A nanobody against a DUF4911 protein, swap by swap

The surface this nanobody covered was made of two helices and a loop on a DUF4911 domain-containing protein from a Deltaproteobacteria bacterium. One helix offered greasy side chains, the other mixed them with charged ones, and the loop held an aspartate.

Target sequence: MESTVQYYRVDRRQIGFLKFILEACDGIVTMSTVDAGLGLISLKIPPGCEGEVTGIMKDLQKDIFMEPFDFRSCCPNI

Starting nanobody: EVQLVESGGGLVQAGGSLGLSCSASGLVSSIIATGWYRQAPGKQREFVARIFSRGHINYADTVKGRFTISRDNAKNTVYLQMNSLKPEDTAVYYCSSLTTDERRYWGQGTLVTVSS

Predicted structure:
């Protein structure tokens, strides 16, 4: 079973609040701060929980500024 | 600060149905999510269902398709409709809310007993 990792850029002042909510969701997601100054976070999502986590993030996005972040390499695959 | 009061627990035969209510009072505008948890004797408390203030709903896999969470905002009440009940659903059911001040509040619990 493989976990999924998703990245978001969020309002850095609300990282703590977002962590509180996600940690209260009973193990369907683990949040880590990738870069606090940039508001960059990662979500590690167990298999089968992706839809639930996406729905939670869409709900929270109405009140917390956040956007998916694409960690595309700056070193293009030539 | 938020106060939560559960009601609706009782004894029901397997295959039956039961509805629980969770009434919130106090600073109800601070509530971000309200959910149901349950604890059977000698076991850890487990998540059952949750509804977020903007309407997103989560269910535990063990109750999907049998339980339905809903909300009446005018009454500040969250409901749990439990259908197709099984003896393993026997537990004390707790209502819990998460708030904007980063606190979690709990009700006193209501006992649901499912006889075979």
């Amino acid at each position: 079973m493989e976990s999924t990792v998703q990245y978001y850029r969020v309002d850095r002042r609300q990282i703590g609040f977002l962590k509180f909510i996600l940690e209260a969701c009973d193990g369907i997601v683990t949040m880590s701060t990738v870069d606090a100054g940039l508001g960059l976070i990662s979500l590690k999502i167990p298999p089968g929980c992706e839809g639930e986590v996406t729905g939670i993030m869409k709900d929270l996005q109405k009140d917390i500024f956040m956007e998916p972040f694409d960690f595309r390499s700056c070193c293009p695959n030539i | 600060e938020v106060q939560l009061v559960e009601s609706g627990g009782g004894l029901v035969q397997a295959g039956g149905s039961l509805g629980l209510s969770c009434s919130a009072s106090g600073l109800v505008s601070s509530i971000i999510a309200t959910g149901w948890y349950r604890q059977a004797p000698g076991k850890q408390r487990e998540f059952v269902a949750r509804i977020f203030s903007r309407g997103h709903i989560n269910y535990a896999d063990t109750v999907k398709g049998r339980f339905t969470i809903s909300r009446d905002n005018a009454k500040n009440t969250v409901y749990l409709q439990m259908n197709s009940l099984k003896p393993e659903d026997t537990a004390v059911y707790y209502c819990s809310s998460l708030t904007t001040d980063e606190r979690r509040y709990w009700g006193q619990g209501t006992l649901v007993t499912v006889s075979s």

Every structure and binding effect here came from computation, with no laboratory test behind it. Residues are numbered sequentially along each chain, without an antibody numbering scheme. Each trial made swaps in the reference, the best nanobody so far, which initially was the starting design.

Trial 1 changed serine 53 to proline, arginine 54 to glycine and glutamate 102 to lysine, after which the binder was predicted to bind far more weakly. Its Arg54 had formed a salt bridge with target Asp63, Glu102 had rested on target Phe17 and Phe20, and Ser53 had only grazed the surface. The variant had no reliable placement, and the three effects could not be separated.

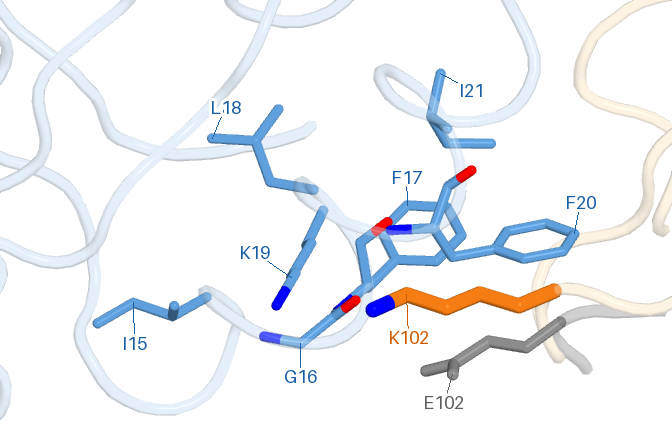
Glutamate 102 to lysine, overlaid on the reference pose near target Phe17 and Phe20, with the old side chain gray, the new one orange and the target blue. Only one of the repeated predictions is pictured each time, with dashes for its possible hydrogen bonds; only those that persist from model to model count as bonds in the text.

In trial 2, arginine 54 to asparagine seemed to diminish predicted affinity sharply. Besides pairing with target Asp63, this CDR2 arginine had lain against target Asp59 and Lys62. Asparagine, shorter and neutral, probably could not replace that reach and charge, and no dependable complex emerged.

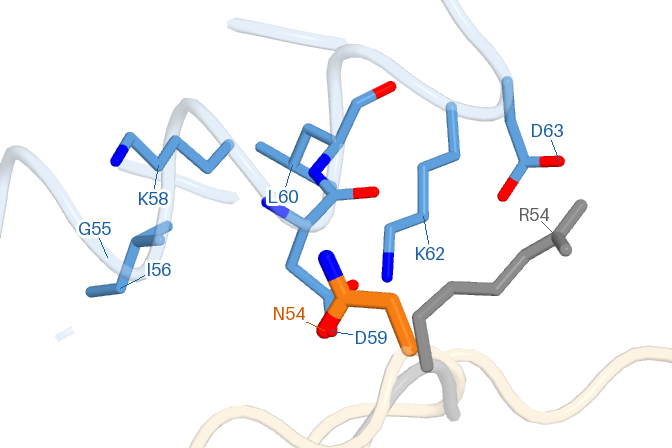
Arginine 54 to asparagine, overlaid on the reference pose by target Asp59, Lys62 and Asp63.

Trial 3, arginine 103 to glutamate, was expected to weaken the complex greatly. This CDR3 residue had merely brushed target Phe20, so its contacts did not explain why the variant lacked a credible pose. Reversing a charge near an acidic surface may have mattered.

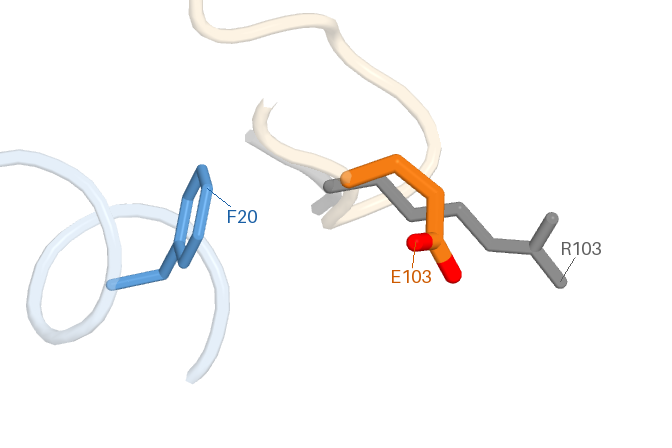
Arginine 103 to glutamate, overlaid on the reference pose by target Phe20.

For trial 4, arginine 54 to glycine, the model said the interface weakened. The pose was again uncertain, though the setback was smaller than with asparagine. Neither replacement could form a salt bridge with target Asp63, a plausible shared cause.

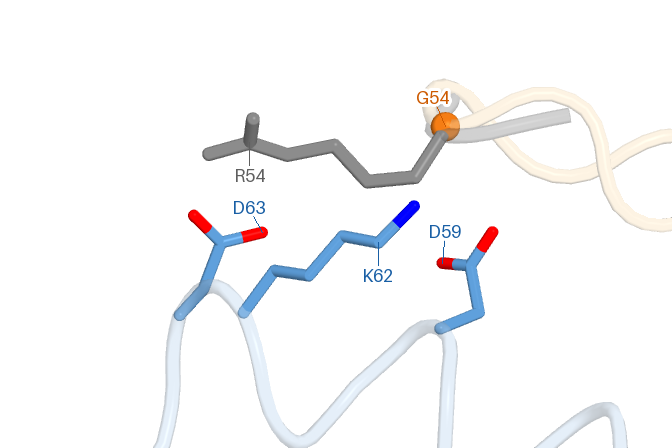
Arginine 54 to glycine, overlaid on the reference pose by target Asp59, Lys62 and Asp63.

My read on trial 5, arginine 50 to serine, was a large loss in predicted affinity. The binder's Arg50 had leaned on Cys25 and paired with Asp26 in the target's loop. Serine was probably too short for one job and lacked the charge for the other, and the variant found no convincing position.

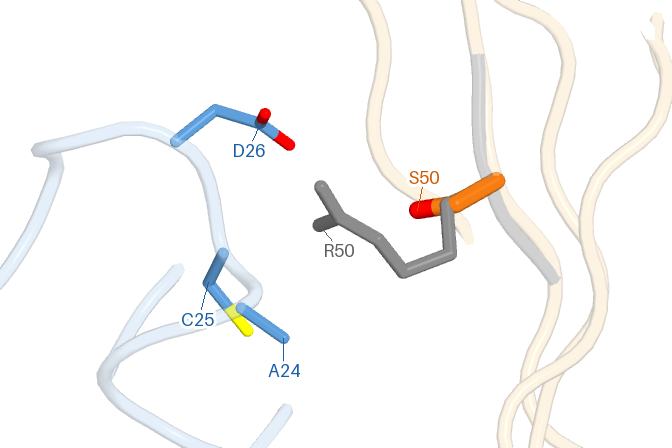
Arginine 50 to serine, overlaid on the reference pose by target Ala24, Cys25 and Asp26.

In trial 6, with isoleucine 32 to tyrosine, histidine 56 to tyrosine and glutamate 102 to lysine, affinity was predicted to rise greatly. The binder's Tyr32, in CDR1, kept target Phe17 and Ile21 and also reached Leu60. Its Tyr56 stayed against target Gly55, Ile56 and Asp59, though it lost histidine's hydrogen bond to the target Glu52 backbone. Lys102 touched the same two phenylalanines as before. Broader hydrophobic cover and less negative charge could both have helped, but no swap was isolated. All three entered the reference.

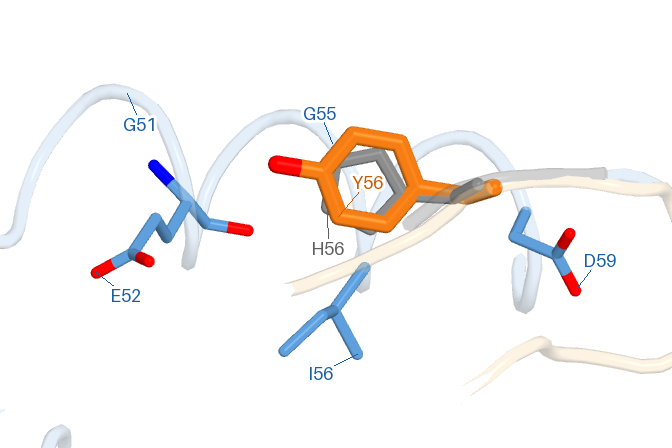
Histidine 56 to tyrosine beside target Glu52, Gly55, Ile56 and Asp59.

Following serine 53 to proline in trial 7, the binder was predicted to bind more strongly. Both residues only skimmed target Asp59 and Asp63, so contacts did not account for the gain. Proline restricts the backbone and may have steadied CDR2. It was carried forward, a reminder that a swap from a losing combination like trial 1 can deserve its own test.

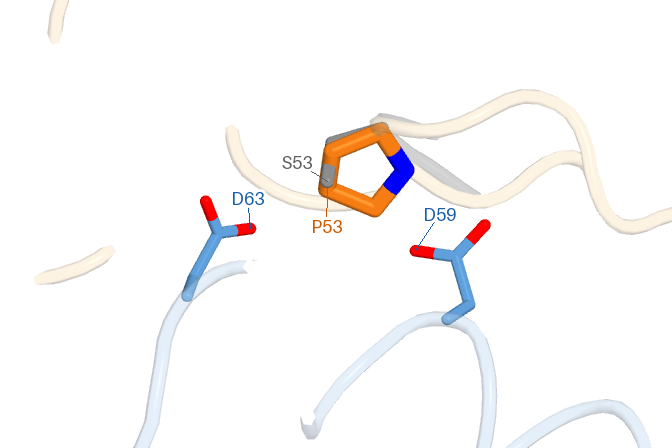
Serine 53 to proline near target Asp59 and Asp63.

Trial 8 combined phenylalanine 52 to arginine, arginine 54 to lysine and arginine 103 to asparagine, which seemed to cut predicted affinity steeply. No trustworthy pose remained. The binder's Phe52 had lain on target Ile56 and Asp59, and a charge would likely suit that isoleucine poorly. With three changes, whether lysine could stand in for Arg54 stayed unknown.

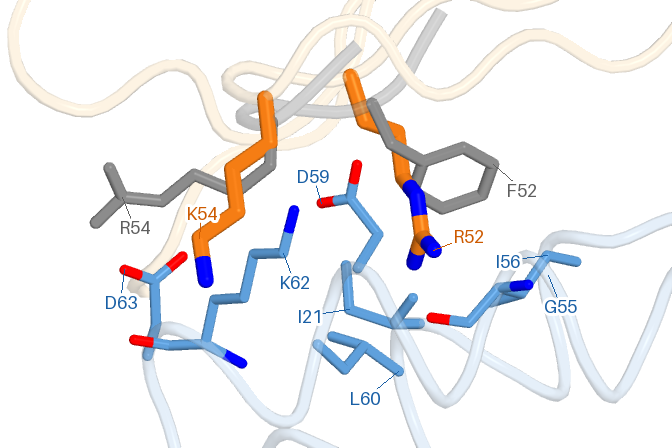
Phenylalanine 52 to arginine and arginine 54 to lysine, overlaid on the reference pose by target Ile56, Asp59 and Asp63.

In trial 9, phenylalanine 52 to serine, threonine 99 to isoleucine and threonine 100 to methionine were expected to weaken the complex severely. The variant could not be placed reliably. Both CDR3 threonines had hardly met the target, making the loss of the ring against target Ile56 the natural suspect, though an unproven one.

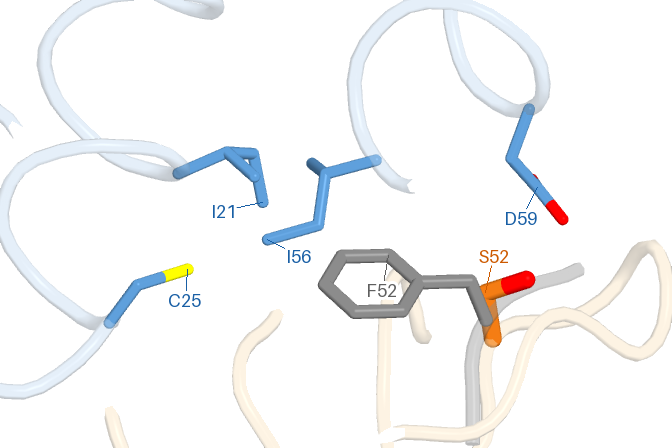
Phenylalanine 52 to serine, overlaid on the reference pose by target Ile21, Ile56 and Asp59.

For trial 10, leucine 98 to methionine, the model indicated a weaker interface. Both side chains sat on target Phe20, Ile21 and Ala24, while the binder's Arg50 lost a hydrogen bond it had by then been making to the Ala24 backbone. Branched leucine perhaps fitted this patch more snugly than flexible methionine.

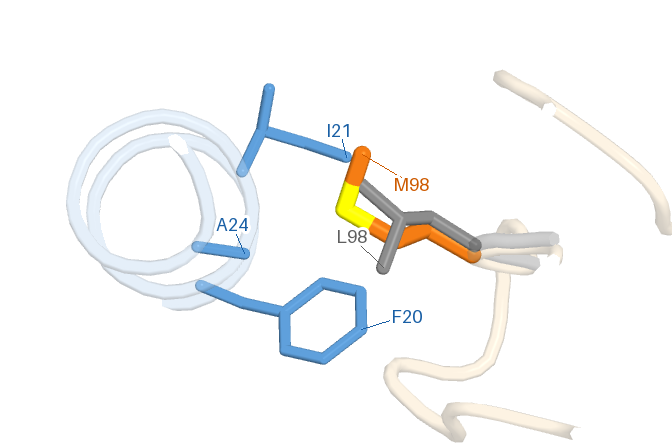
Leucine 98 to methionine against target Phe20, Ile21 and Ala24.

I read trial 11, glycine 55 to threonine, tyrosine 59 to glutamate and threonine 99 to valine, as a large predicted loss. The binder's Gly55 had hydrogen bonded through its backbone to target Asp59, and threonine did not, perhaps because it disfavors turn shapes that glycine allows. The other two positions remained marginal, although the new glutamate sat near the like charge of target Glu52. Any of the three could have contributed.

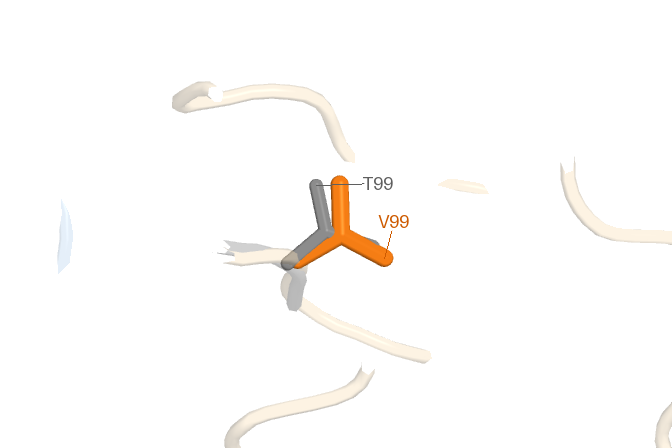
Threonine 99 to valine, with no target residue close enough to draw.

With asparagine 58 to glycine in trial 12, affinity was expected to rise. The binder gave up asparagine's contact with target Ile56, and glycine scarcely touched target Glu52. Its neighbors, however, gained. Arg50 added a salt bridge to that glutamate and moved its hydrogen bond from the backbone of target Ala24 to that of Cys25, while binder Phe52 reached target Ile21. Removing a side chain apparently gave them room, and Gly58 joined the reference.

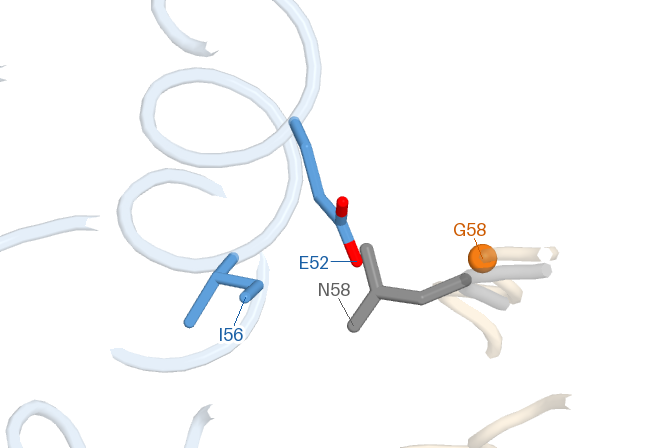
Asparagine 58 to glycine near target Glu52 and Ile56.

Following tyrosine 32 to glutamine, glycine 58 to aspartate and leucine 98 to tyrosine in trial 13, computed binding was far weaker, with no secure pose. The swaps put a polar group by the target's hydrophobic patch, an acid near target Glu52 and a bulky ring where leucine had fitted. Each was a plausible cause.

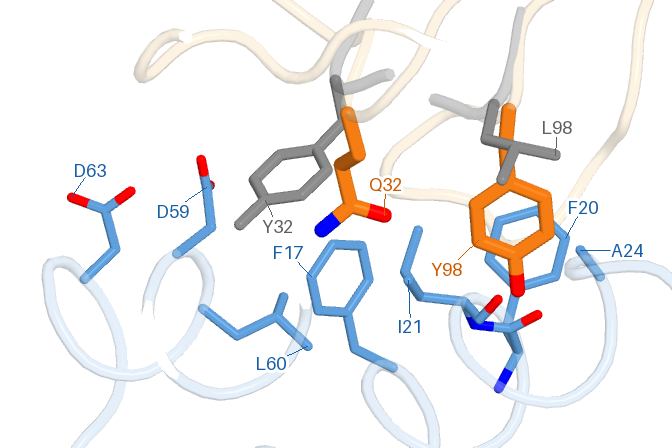
Tyrosine 32 to glutamine and leucine 98 to tyrosine, overlaid on the reference pose by target Phe17, Phe20, Ile21 and Leu60.

In trial 14, tyrosine 56 to glutamate, leucine 98 to lysine and lysine 102 to glutamine seemed to lower predicted affinity drastically. No believable complex formed. In the reference pose, the glutamate would have faced target Glu52 and Asp59, and the new lysine a greasy patch, so either mismatch might have outweighed the change beside the target's phenylalanines.

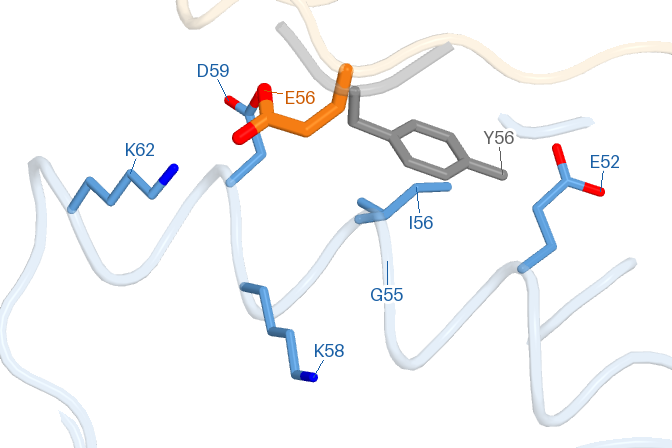
Tyrosine 56 to glutamate, overlaid on the reference pose by target Glu52, Ile56 and Asp59.

Trial 15, arginine 50 to histidine, was expected to weaken the complex. Histidine still touched target Cys25 and hydrogen bonded to target Glu52, as binder Tyr56 now did too, but both of arginine's salt bridges vanished. The binder's Tyr37 also let go of target Asp26. As with serine, a shorter, largely neutral residue seemed unable to hold the acids as arginine had.

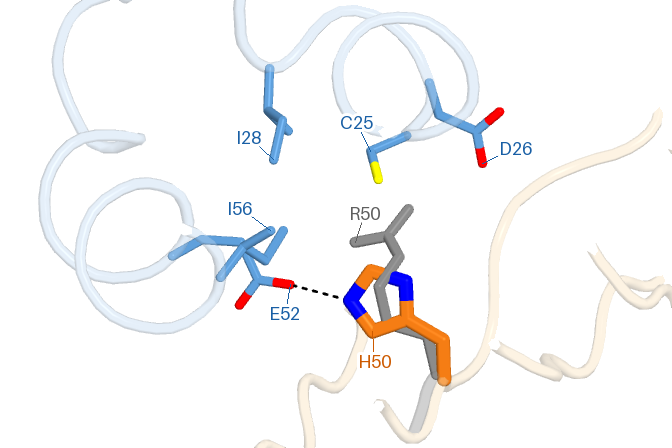
Arginine 50 to histidine among target Cys25, Asp26 and Glu52.

For trial 16, tyrosine 56 to asparagine, the model said the interface weakened. Asparagine added a hydrogen bond to the target Gly55 backbone, and binder Tyr32 gained one to target Asp63. Yet position 56 stopped covering target Glu52, and binder Arg54 lay less closely against Asp63. The ring's broad surface was apparently worth more than the extra hydrogen bonds.

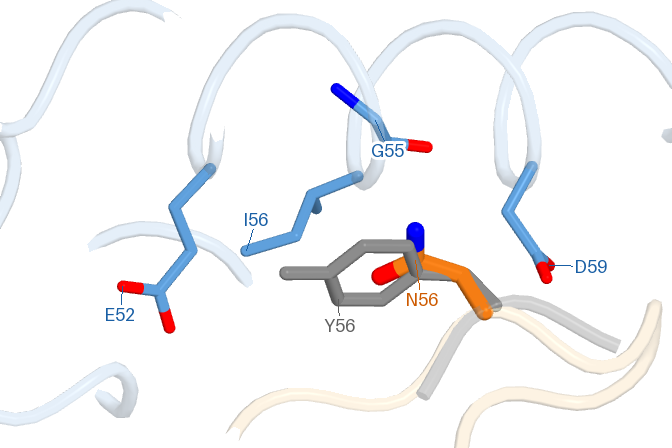
Tyrosine 56 to asparagine beside target Glu52, Gly55, Ile56 and Asp59.

The best design was the one from trial 12, carrying Tyr32, Pro53, Tyr56, Gly58 and Lys102. It was predicted to bind far better than the start, with a confidently modelled interface.

Final nanobody: EVQLVESGGGLVQAGGSLGLSCSASGLVSSIYATGWYRQAPGKQREFVARIFPRGYIGYADTVKGRFTISRDNAKNTVYLQMNSLKPEDTAVYYCSSLTTDKRRYWGQGTLVTVSS

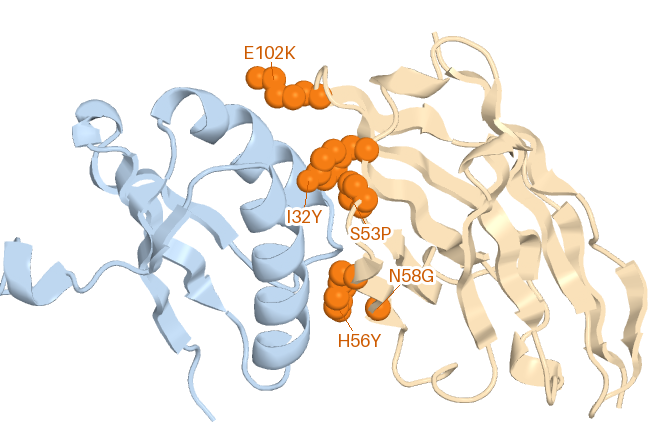
The whole final complex, with the target pale blue, the binder pale orange and side chains that differ from the start as orange spheres.

The predictions favored a binder that covered this target's greasy residues and met its acids with long positive side chains. The cover came from binder Tyr32, Phe52 and Leu98, spread over target Phe17, Phe20, Ile21, Ala24, Ile56 and Leu60, with Lys102 alongside and an aromatic Tyr56 lying on the second helix. For charge, they favored arginine at binder position 50, facing target Asp26 and Glu52, and at 54, facing target Asp63. The framework's Tyr37 and Phe47 also met target Asp26, but were never varied.

In CDR2, they favored proline at 53 and glycine at 58, and the backbone of binder residues 54 to 56, including Gly55, held target Asp59. They disfavored shortening either anchoring arginine, replacing Leu98 even with methionine, shrinking Tyr56 and making Arg103 acidic. Polar or charged replacements for Tyr32, Phe52 and Leu98 also looked worth avoiding, although that evidence came only from combined swaps.